# Designing a nanobody against a DUF7344 domain-containing protein

The target is a DUF7344 domain-containing protein from Halobacteria.

Target sequence: MVGPQEADETANTVFEILSHQRRRYALECLREYENPLPLADLADEVAVREYDASLPEISAETVKRVYLSLYHTHVPKLAAAEYVRYSQDRDTVTLRVHSEQAEHLRAQLESSRPVTN

Starting nanobody, numbered sequentially along the chain: QVQLVESGGGLVQAGGSLRLSCAASGRTDSTRSMGWFRQAQGKEREFVATINFVVDKTYYTNSVKGRFTISRDDATNTVYLQMNSLKPEDTAIYYCAAALRSRLGLFPYPSAYDYWGQGTQVTVSS

Predicted structure:
Amino acid sequence: MVGPQEADETANTVFEILSHQRRRYALECLREYENPLPLADLADEVAVREYDASLPEISAETVKRVYLSLYHTHVPKLAAAEYVRYSQDRDTVTLRVHSEQAEHLRAQLESSRPVTN
Amino acid sequence: QVQLVESGGGLVQAGGSLRLSCAASGRTDSTRSMGWFRQAQGKEREFVATINFVVDKTYYTNSVKGRFTISRDDATNTVYLQMNSLKPEDTAIYYCAAALRSRLGLFPYPSAYDYWGQGTQVTVSS
């Protein structure tokens, strides 16, 4: 049966995907940098945002923990929701181009960024 | 703000072995990868091997696979290149390099690396 129950499950999935700060940062980075982006490079950029620090201030061990979290949890969730594609043999992530979800996500990420005057 | 000092170079007979060391000092905890390049007289600097600390993988140029091994001692911030079955063609200045970003698509290229050592000479006589 297609109807309110399917729409509710879809809305709950989108809410779950966007509820985690690390997933929002990952998507923001993929919008800002050329894709495909190596997952370790994505981890660097996510760590910059999470720690509000420059790369030399962030240890490789910290980035490795972010990388493992992206690899085991967040990228699989993003890929299952069709926000990204993951290449196992290249260890790269690509933002899905021209999907309606990707365009709405871009608009949400743009509106949530701090505005500097 | 990372300094790299290579050691362990020298003269060795073909078929012999050497182990190069690269001691890193300064802000070493932020380094994502370290590797080795070499430059024979009259030739371009070429990639030999690299180790990436975020993904825990090593990469080698084809001509050294099975003969050279790159490794790291986390306790001393030192990277090693164990070179076995050396050939006269391995004669070169060997440079240690370190990168602040993983740059996994660019690891064979010198432009991917932010810090460089002064080099150590390896000479393999026939």
């Amino acid at each position: 049966m297609v109807g309110p129950q399917e729409a509710d499950e879809t809305a709950n999935t989108v809410f779950e995907i966007l509820s985690h700060q690390r997933r929002r940062y990952a998507l923001e980075c993929l919008r800002e940098y050329e894709n495909p982006l190596p997952l370790a490079d994505l981890a660097d950029e996510v760590a910059v945002r999470e720690y509000d620090a420059s790369l030399p201030e962030i240890s490789a061990e910290t980035v490795k923990r972010v990388y493992l979290s992206l690899y085991h949890t967040h990228v699989p969730k993003l890929a299952a929701a069709e926000y990204v594609r993951y290449s196992q043999d290249r260890d790269t992530v690509t933002l899905r181009v021209h999907s309606e979800q990707a365009e709405h996500l871009r608009a949400q990420l743009e509106s949530s960024r701090p505005v500097t005057n | 703000q990372v300094q790299l000092v290579e050691s362990g170079g020298g003269l060795v007979q073909a078929g012999g072995s050497l182990r190069l060391s690269c001691a890193a000092s300064g802000r070493t905890d932020s380094t994502r990868s370290m590797g080795w390049f070499r430059q024979a007289q009259g030739k371009e600097r070429e990639f030999v091997a690299t180790i990436n600390f975020v993904v825990d993988k090593t990469y080698y140029t084809n001509s050294v696979k099975g003969r050279f091994t790159i490794s790291r001692d986390d306790a001393t911030n030192t990277v090693y290149l164990q070179m076995n079955s050396l050939k006269p063609e391995d004669t070169a200045i060997y440079y240690c390099a370190a990168a602040l970003r993983s740059r996994l698509g660019l690891f064979p290229y010198p432009s991917a690396y932010d810090y460089w050592g002064q080099g150590t000479q390896v000479t393999v006589s026939s």

All structures and binding outcomes here are computed predictions, not measurements.

1. How does the substitution of R to K at binder position 101 alter the interaction? The predicted interaction is greatly diminished. In the starting design, this arginine in the CDR3 loop rests against target L55, while the lysine variant has no reliable bound structure. Both residues are positive, so keeping the charge is evidently not enough.

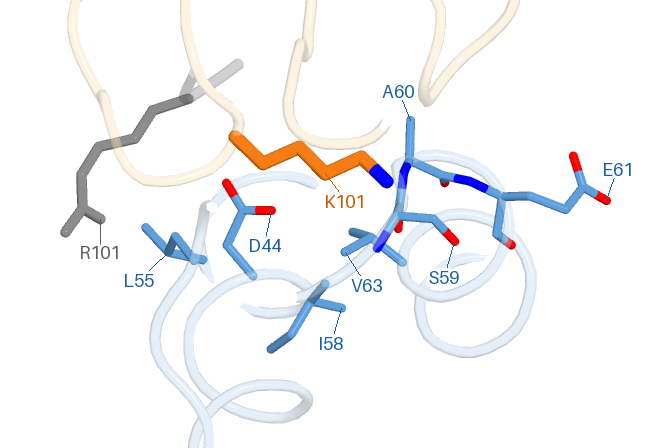
R to K at position 101, overlaid on the earlier pose near target D44, L55 and I58, with the old side chain gray, the new one orange and target residues blue. Dashes in these pictures mark polar contacts in a single prediction; the text follows the consensus of the predictions, so the two can differ.

2. Is there any binding penalty from D to Y at position 29? None is predicted, and no bonus either. This CDR1 residue makes a backbone-to-backbone hydrogen bond with target A60, which survives the change of side chain. Tyrosine adds contact with target S59 to no clear benefit, so D29 stays.

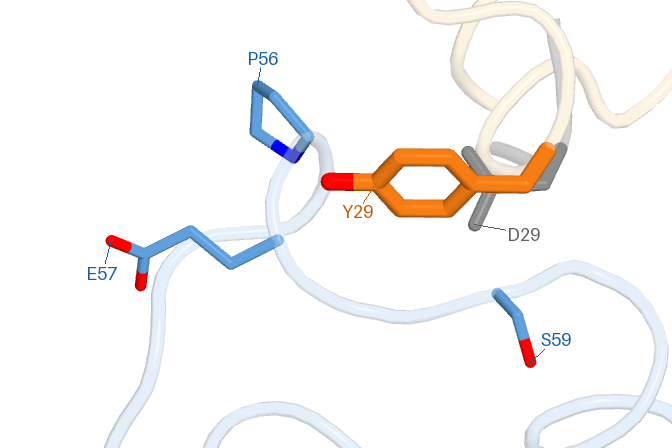
D to Y at position 29, beside target P56, E57 and S59.

3. Is R to N at position 27, with L to F at position 104, better, worse or a tie? Worse, by prediction. R27 in CDR1 only grazes target P56 and E57, while L104 in CDR3 sits against target A40. The variant cannot be placed with confidence, and either substitution could be responsible.

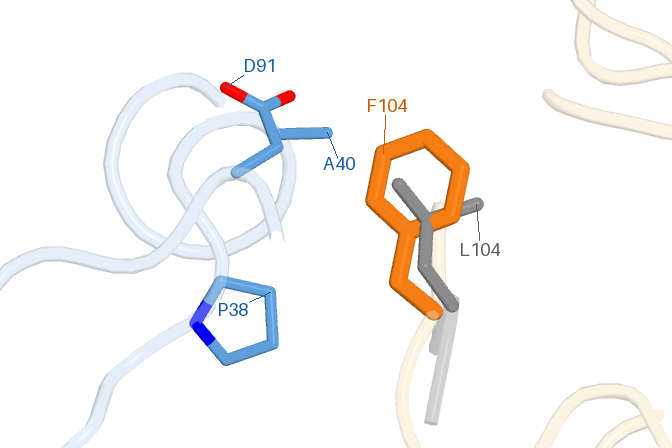
L to F at position 104, with target P38, A40 and D91.

4. Does V to G at position 54, with R to Y at position 101, give stronger binding than the best design so far? No, predicted binding weakens sharply. V54 in CDR2 lies against V63 and Y67 on a target helix, and binder R101 against target L55. No dependable complex emerges for the variant. Glycine has no side chain to cover that hydrophobic patch, though the change at position 101 may matter as much.

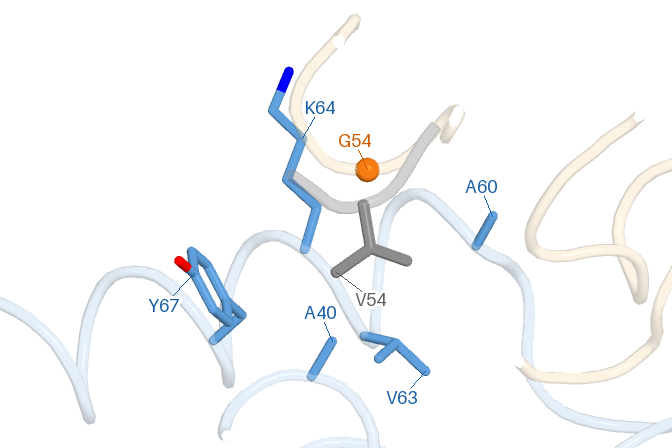
V to G at position 54, overlaid on the earlier pose near target V63, K64 and Y67.

5. With D to M at position 29 and R to F at position 32, is binding tightened or loosened? Much loosened, by the look of the prediction, and the binding mode becomes uncertain. Binder D29 holds target A60 through its backbone. R32, also in CDR1, forms a salt bridge with target D44, hydrogen bonds to the backbone of I58 and touches V63. Phenylalanine can make neither polar link, and position 29 has already tolerated tyrosine, so losing R32 is the likelier cause.

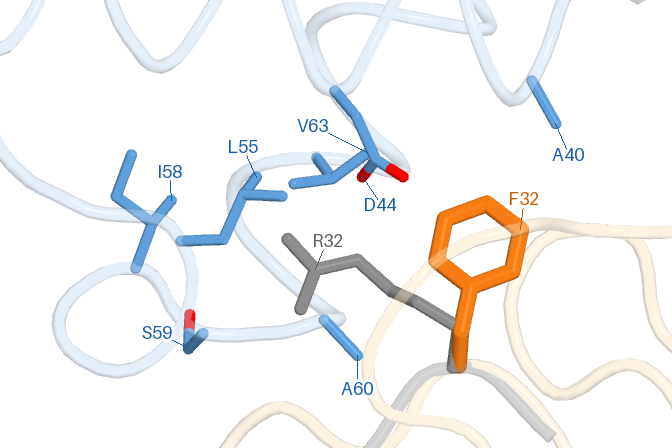
R to F at position 32, overlaid on the earlier pose near target D44, I58 and V63.

6. Suppose R to P at position 101 is introduced: what happens to binding? The prediction shows little change. Proline keeps the contact with target L55 and adds P56, but the binder sits in a different pose. Arginine is therefore not strictly required, although the contacts do not explain why proline is tolerated when lysine is not. The starting design remains the best design so far.

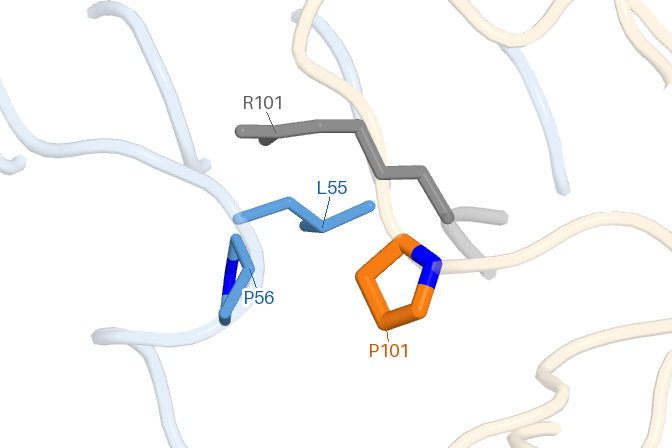
R to P at position 101 near target L55 and P56, with the old binder overlaid on the new pose.

7. How do R to N at position 32 and V to Q at position 54 alter the interaction? The computed interaction is diminished, and the new contacts are uncertain. Asparagine cannot replace the salt bridge from binder R32 to target D44, and glutamine puts a polar group where valine meets target V63 and Y67. Both are plausible costs that this trial cannot separate.

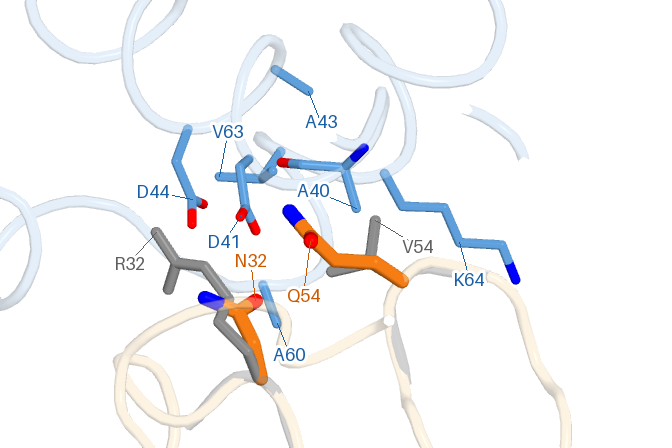
R to N at position 32 and V to Q at position 54, overlaid on the earlier pose near target A40, D44 and V63.

8. Is there any binding penalty from L to V at position 100? None; it is a predicted bonus. Leucine at this CDR3 position only brushes target D44 and P56, whereas valine settles against P56. Nearby, binder S102 gains contact with target D41 and a hydrogen bond to D44, suggesting that the smaller residue lets the loop seat more closely. V100 is carried forward.

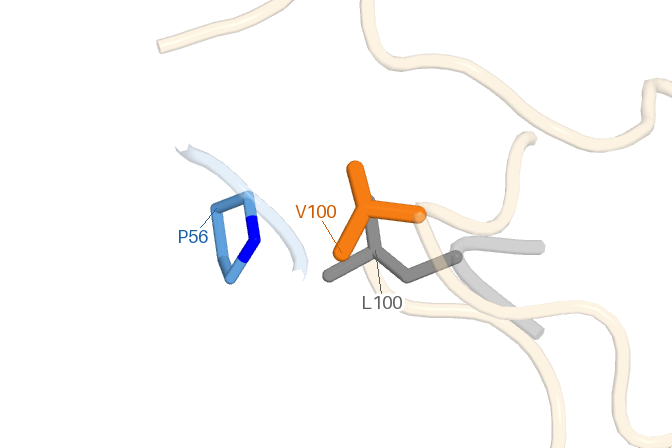
L to V at position 100, beside target P56.

9. Is G to A at position 105 better, worse or a tie? It is predicted to be worse. This CDR3 glycine hardly reaches target P38 and D41, and alanine makes fuller contact with P38. That added contact does not explain the loss; perhaps the loop needs glycine's backbone freedom. G105 stays.

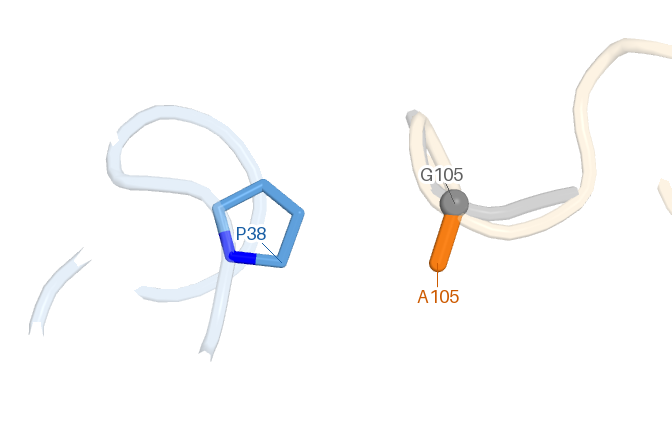
G to A at position 105, beside target P38.

10. Does S to R at position 30, with S to Y at position 102, strengthen binding? No, modelled binding weakens greatly. S30 in CDR1 touches target P56 and hydrogen bonds to its backbone. S102 in CDR3 nestles against target A40 and D41 and bonds to D44 through both backbone and side chain. The variant has no trustworthy pose, possibly because one or both of these close-fitting sites cannot take so much bulk.

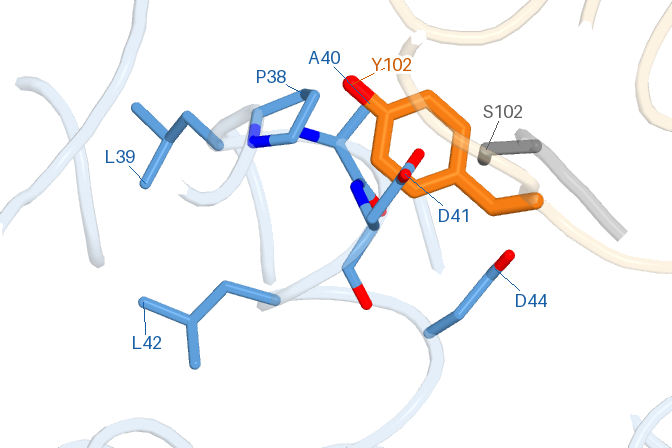
S to Y at position 102, overlaid on the earlier pose near target A40, D41 and D44.

11. With V to I at position 54 and R to K at position 103, is binding tightened or loosened? Tightened, according to the prediction. Isoleucine keeps valine's contacts with target V63 and Y67 and also reaches A40, A60 and K64. In CDR3, K103 makes the same backbone hydrogen bond to target D41 as arginine. Elsewhere, binder R32 loses contact with target A60, and binder R101 with target L55. The broader packing of I54 is a plausible explanation, but neither substitution is tested alone. Both are carried forward.

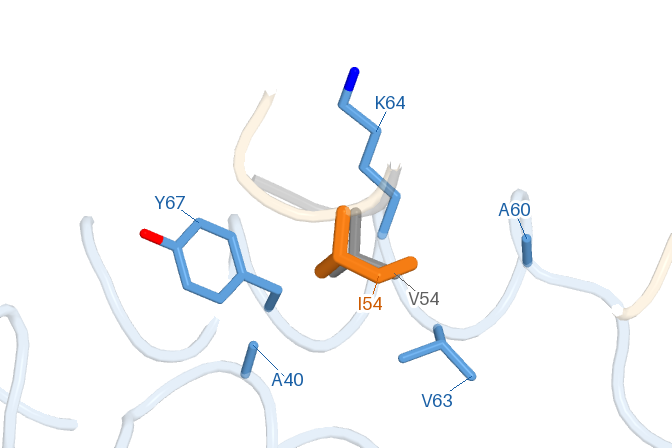
V to I at position 54, among target A40, A60, V63, K64 and Y67.

12. Suppose K to L at position 103 is introduced: what happens to binding? It is expected to weaken greatly. The backbone hydrogen bond to target D41 remains, and binder S102 loses contact with D41, a small change for so large a drop. Arginine and lysine are both positive, so this position may benefit from charge near the target's acidic helix. K103 stays.

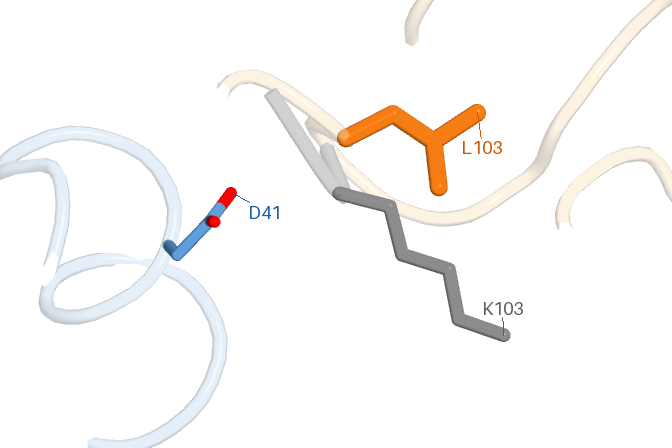
K to L at position 103, beside target D41.

13. How does S to Y at position 102, on its own, alter the interaction? The predicted interaction is severely diminished. Serine hydrogen bonds to target D44 and the backbone of A40, while tyrosine merely skims A40, D41 and D44. Binder I54 and L104 also lose target A40, and binder K103 loses its bond to D41. A new salt bridge from binder R101 to target E45 does not compensate, nor do contacts from binder R32 and R101 to target L55. The ring seems too large to sit against this helix.

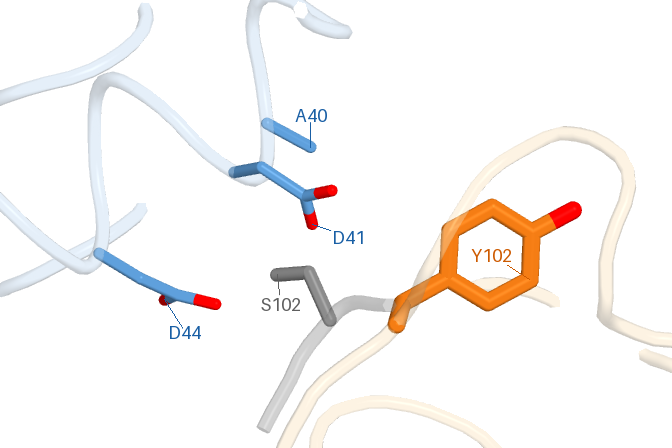
S to Y at position 102, with target A40, D41 and D44.

14. Is there any binding penalty from I to A at position 54 with V to Y at position 55? Yes, a large predicted penalty, with no clear bound arrangement. In the best design so far, I54 fills the patch around target V63, and its CDR2 neighbor V55 leans on target Y67. Alanine may leave a gap and tyrosine may crowd the site, but their separate effects are unknown.

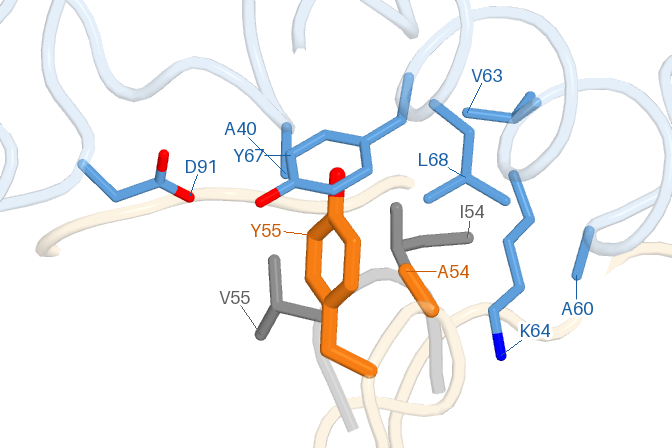
I to A at position 54 and V to Y at position 55, overlaid on the earlier pose near target V63, K64 and Y67.

15. Is T to D at position 31, with D to S at position 56, better, worse or a tie? Far worse, as computed. T31 in CDR1 has only glancing contact with target A60, while D56 in CDR2 forms a salt bridge with target K64. The variant's placement is uncertain. Serine cannot keep that charge pair, and a new aspartate near an acidic target surface could also hurt.

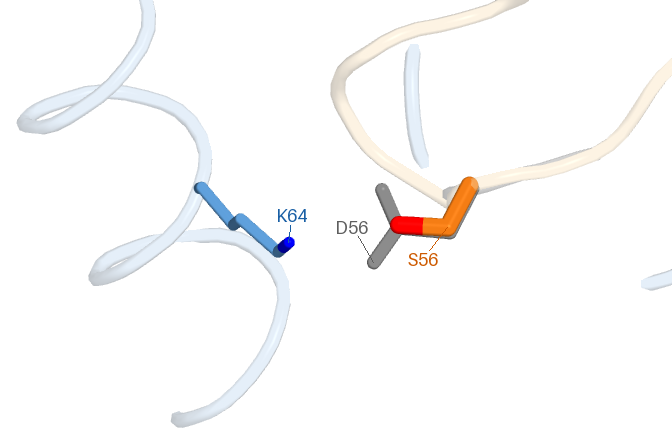
D to S at position 56, overlaid on the earlier pose beside target K64.

16. Does V to W at position 55 give stronger binding than the best design so far? No, predicted binding is much weaker. Valine rests on target Y67, while the tryptophan variant yields no convincing complex. Together with the earlier tyrosine variant, this suggests that the site suits a compact side chain more than an aromatic ring.

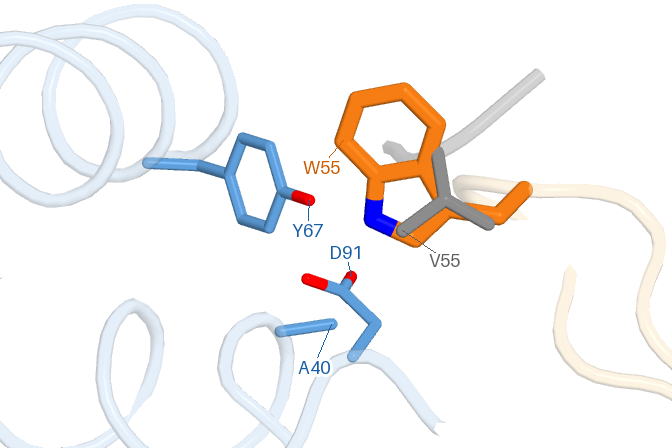
V to W at position 55, with target A40, Y67 and D91.

17. With S to A at position 30, is binding tightened or loosened? Seemingly neither, in the prediction. Alanine gives up serine's hydrogen bond to the backbone of target P56 but still lies against that proline, so the bond appears to contribute little. S30 stays.

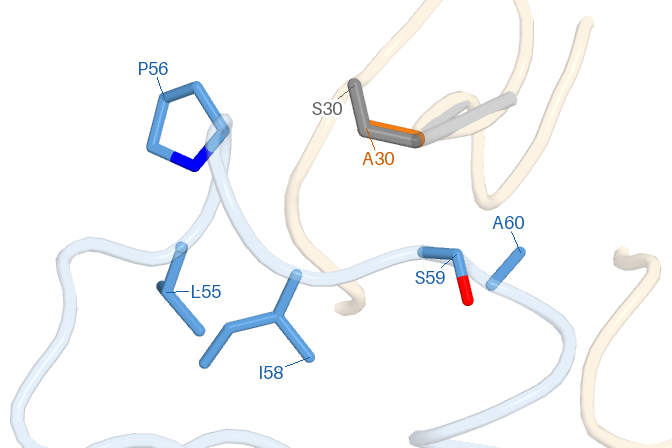
S to A at position 30, near target L55, P56 and I58.

18. Suppose S to N at position 102 is introduced: what happens to binding? It is predicted to improve. Asparagine keeps serine's hydrogen bonds to target A40 and D44, and extends its packing from A40 and D41 to D44. Binder R101 regains target L55, while binder K103 loses its backbone bond to target D41. A modestly larger polar group seems to fill a site that tyrosine overfills. N102 is kept.

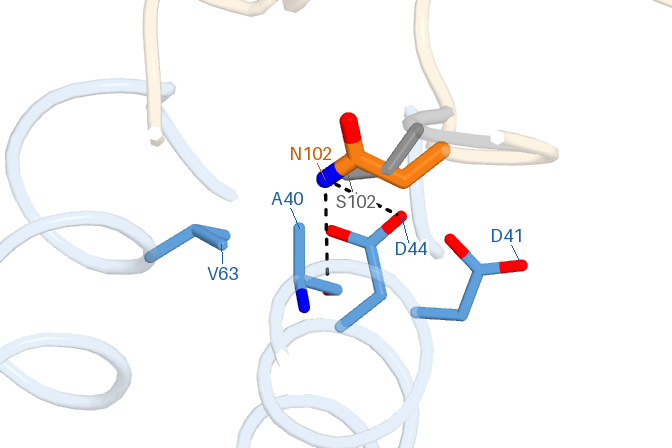
S to N at position 102, with target A40, D41, D44 and V63.

The best design overall carries V to I at position 54, L to V at position 100, S to N at position 102 and R to K at position 103. Its interface is modelled with confidence, and it is predicted to bind far better than the starting nanobody.

Final sequence: QVQLVESGGGLVQAGGSLRLSCAASGRTDSTRSMGWFRQAQGKEREFVATINFIVDKTYYTNSVKGRFTISRDDATNTVYLQMNSLKPEDTAIYYCAAAVRNKLGLFPYPSAYDYWGQGTQVTVSS

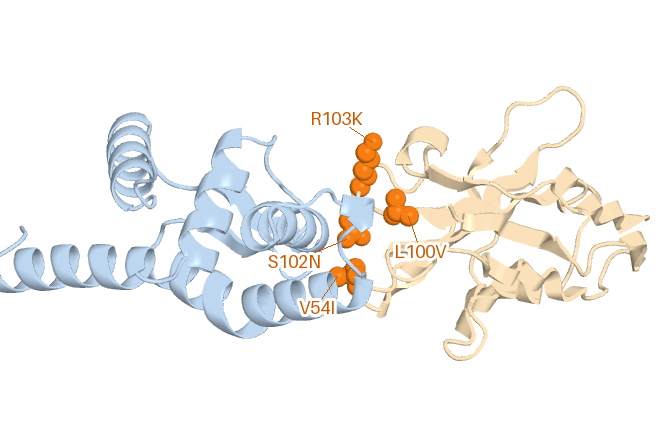
The whole final complex, with the target pale blue, the binder pale orange and the side chains that differ from the start as orange spheres.

The predictions favor polar partners for the target's acidic helix around D41 and D44. Binder R32 supplies a salt bridge, position 102 suits a compact hydrogen-bonding residue such as asparagine, and position 103 does much better with lysine than with leucine. In the final model, the backbone of binder L104 also bonds to target D41.

At the target helix bearing V63, K64 and Y67, they favor branched hydrophobic residues at binder positions 54 and 55, with binder D56 paired to target K64. Along the target loop at L55 and P56, they favor valine at binder position 100, retain R101 and accept serine or alanine at position 30. Binder position 29 works through its backbone and tolerates tyrosine.

The predictions argue against large aromatic rings at binder positions 55 and 102, lysine at 101 and alanine at 105. Shrinking position 54 or removing the charge of R32 or D56 also looks risky, though that evidence comes only from paired substitutions.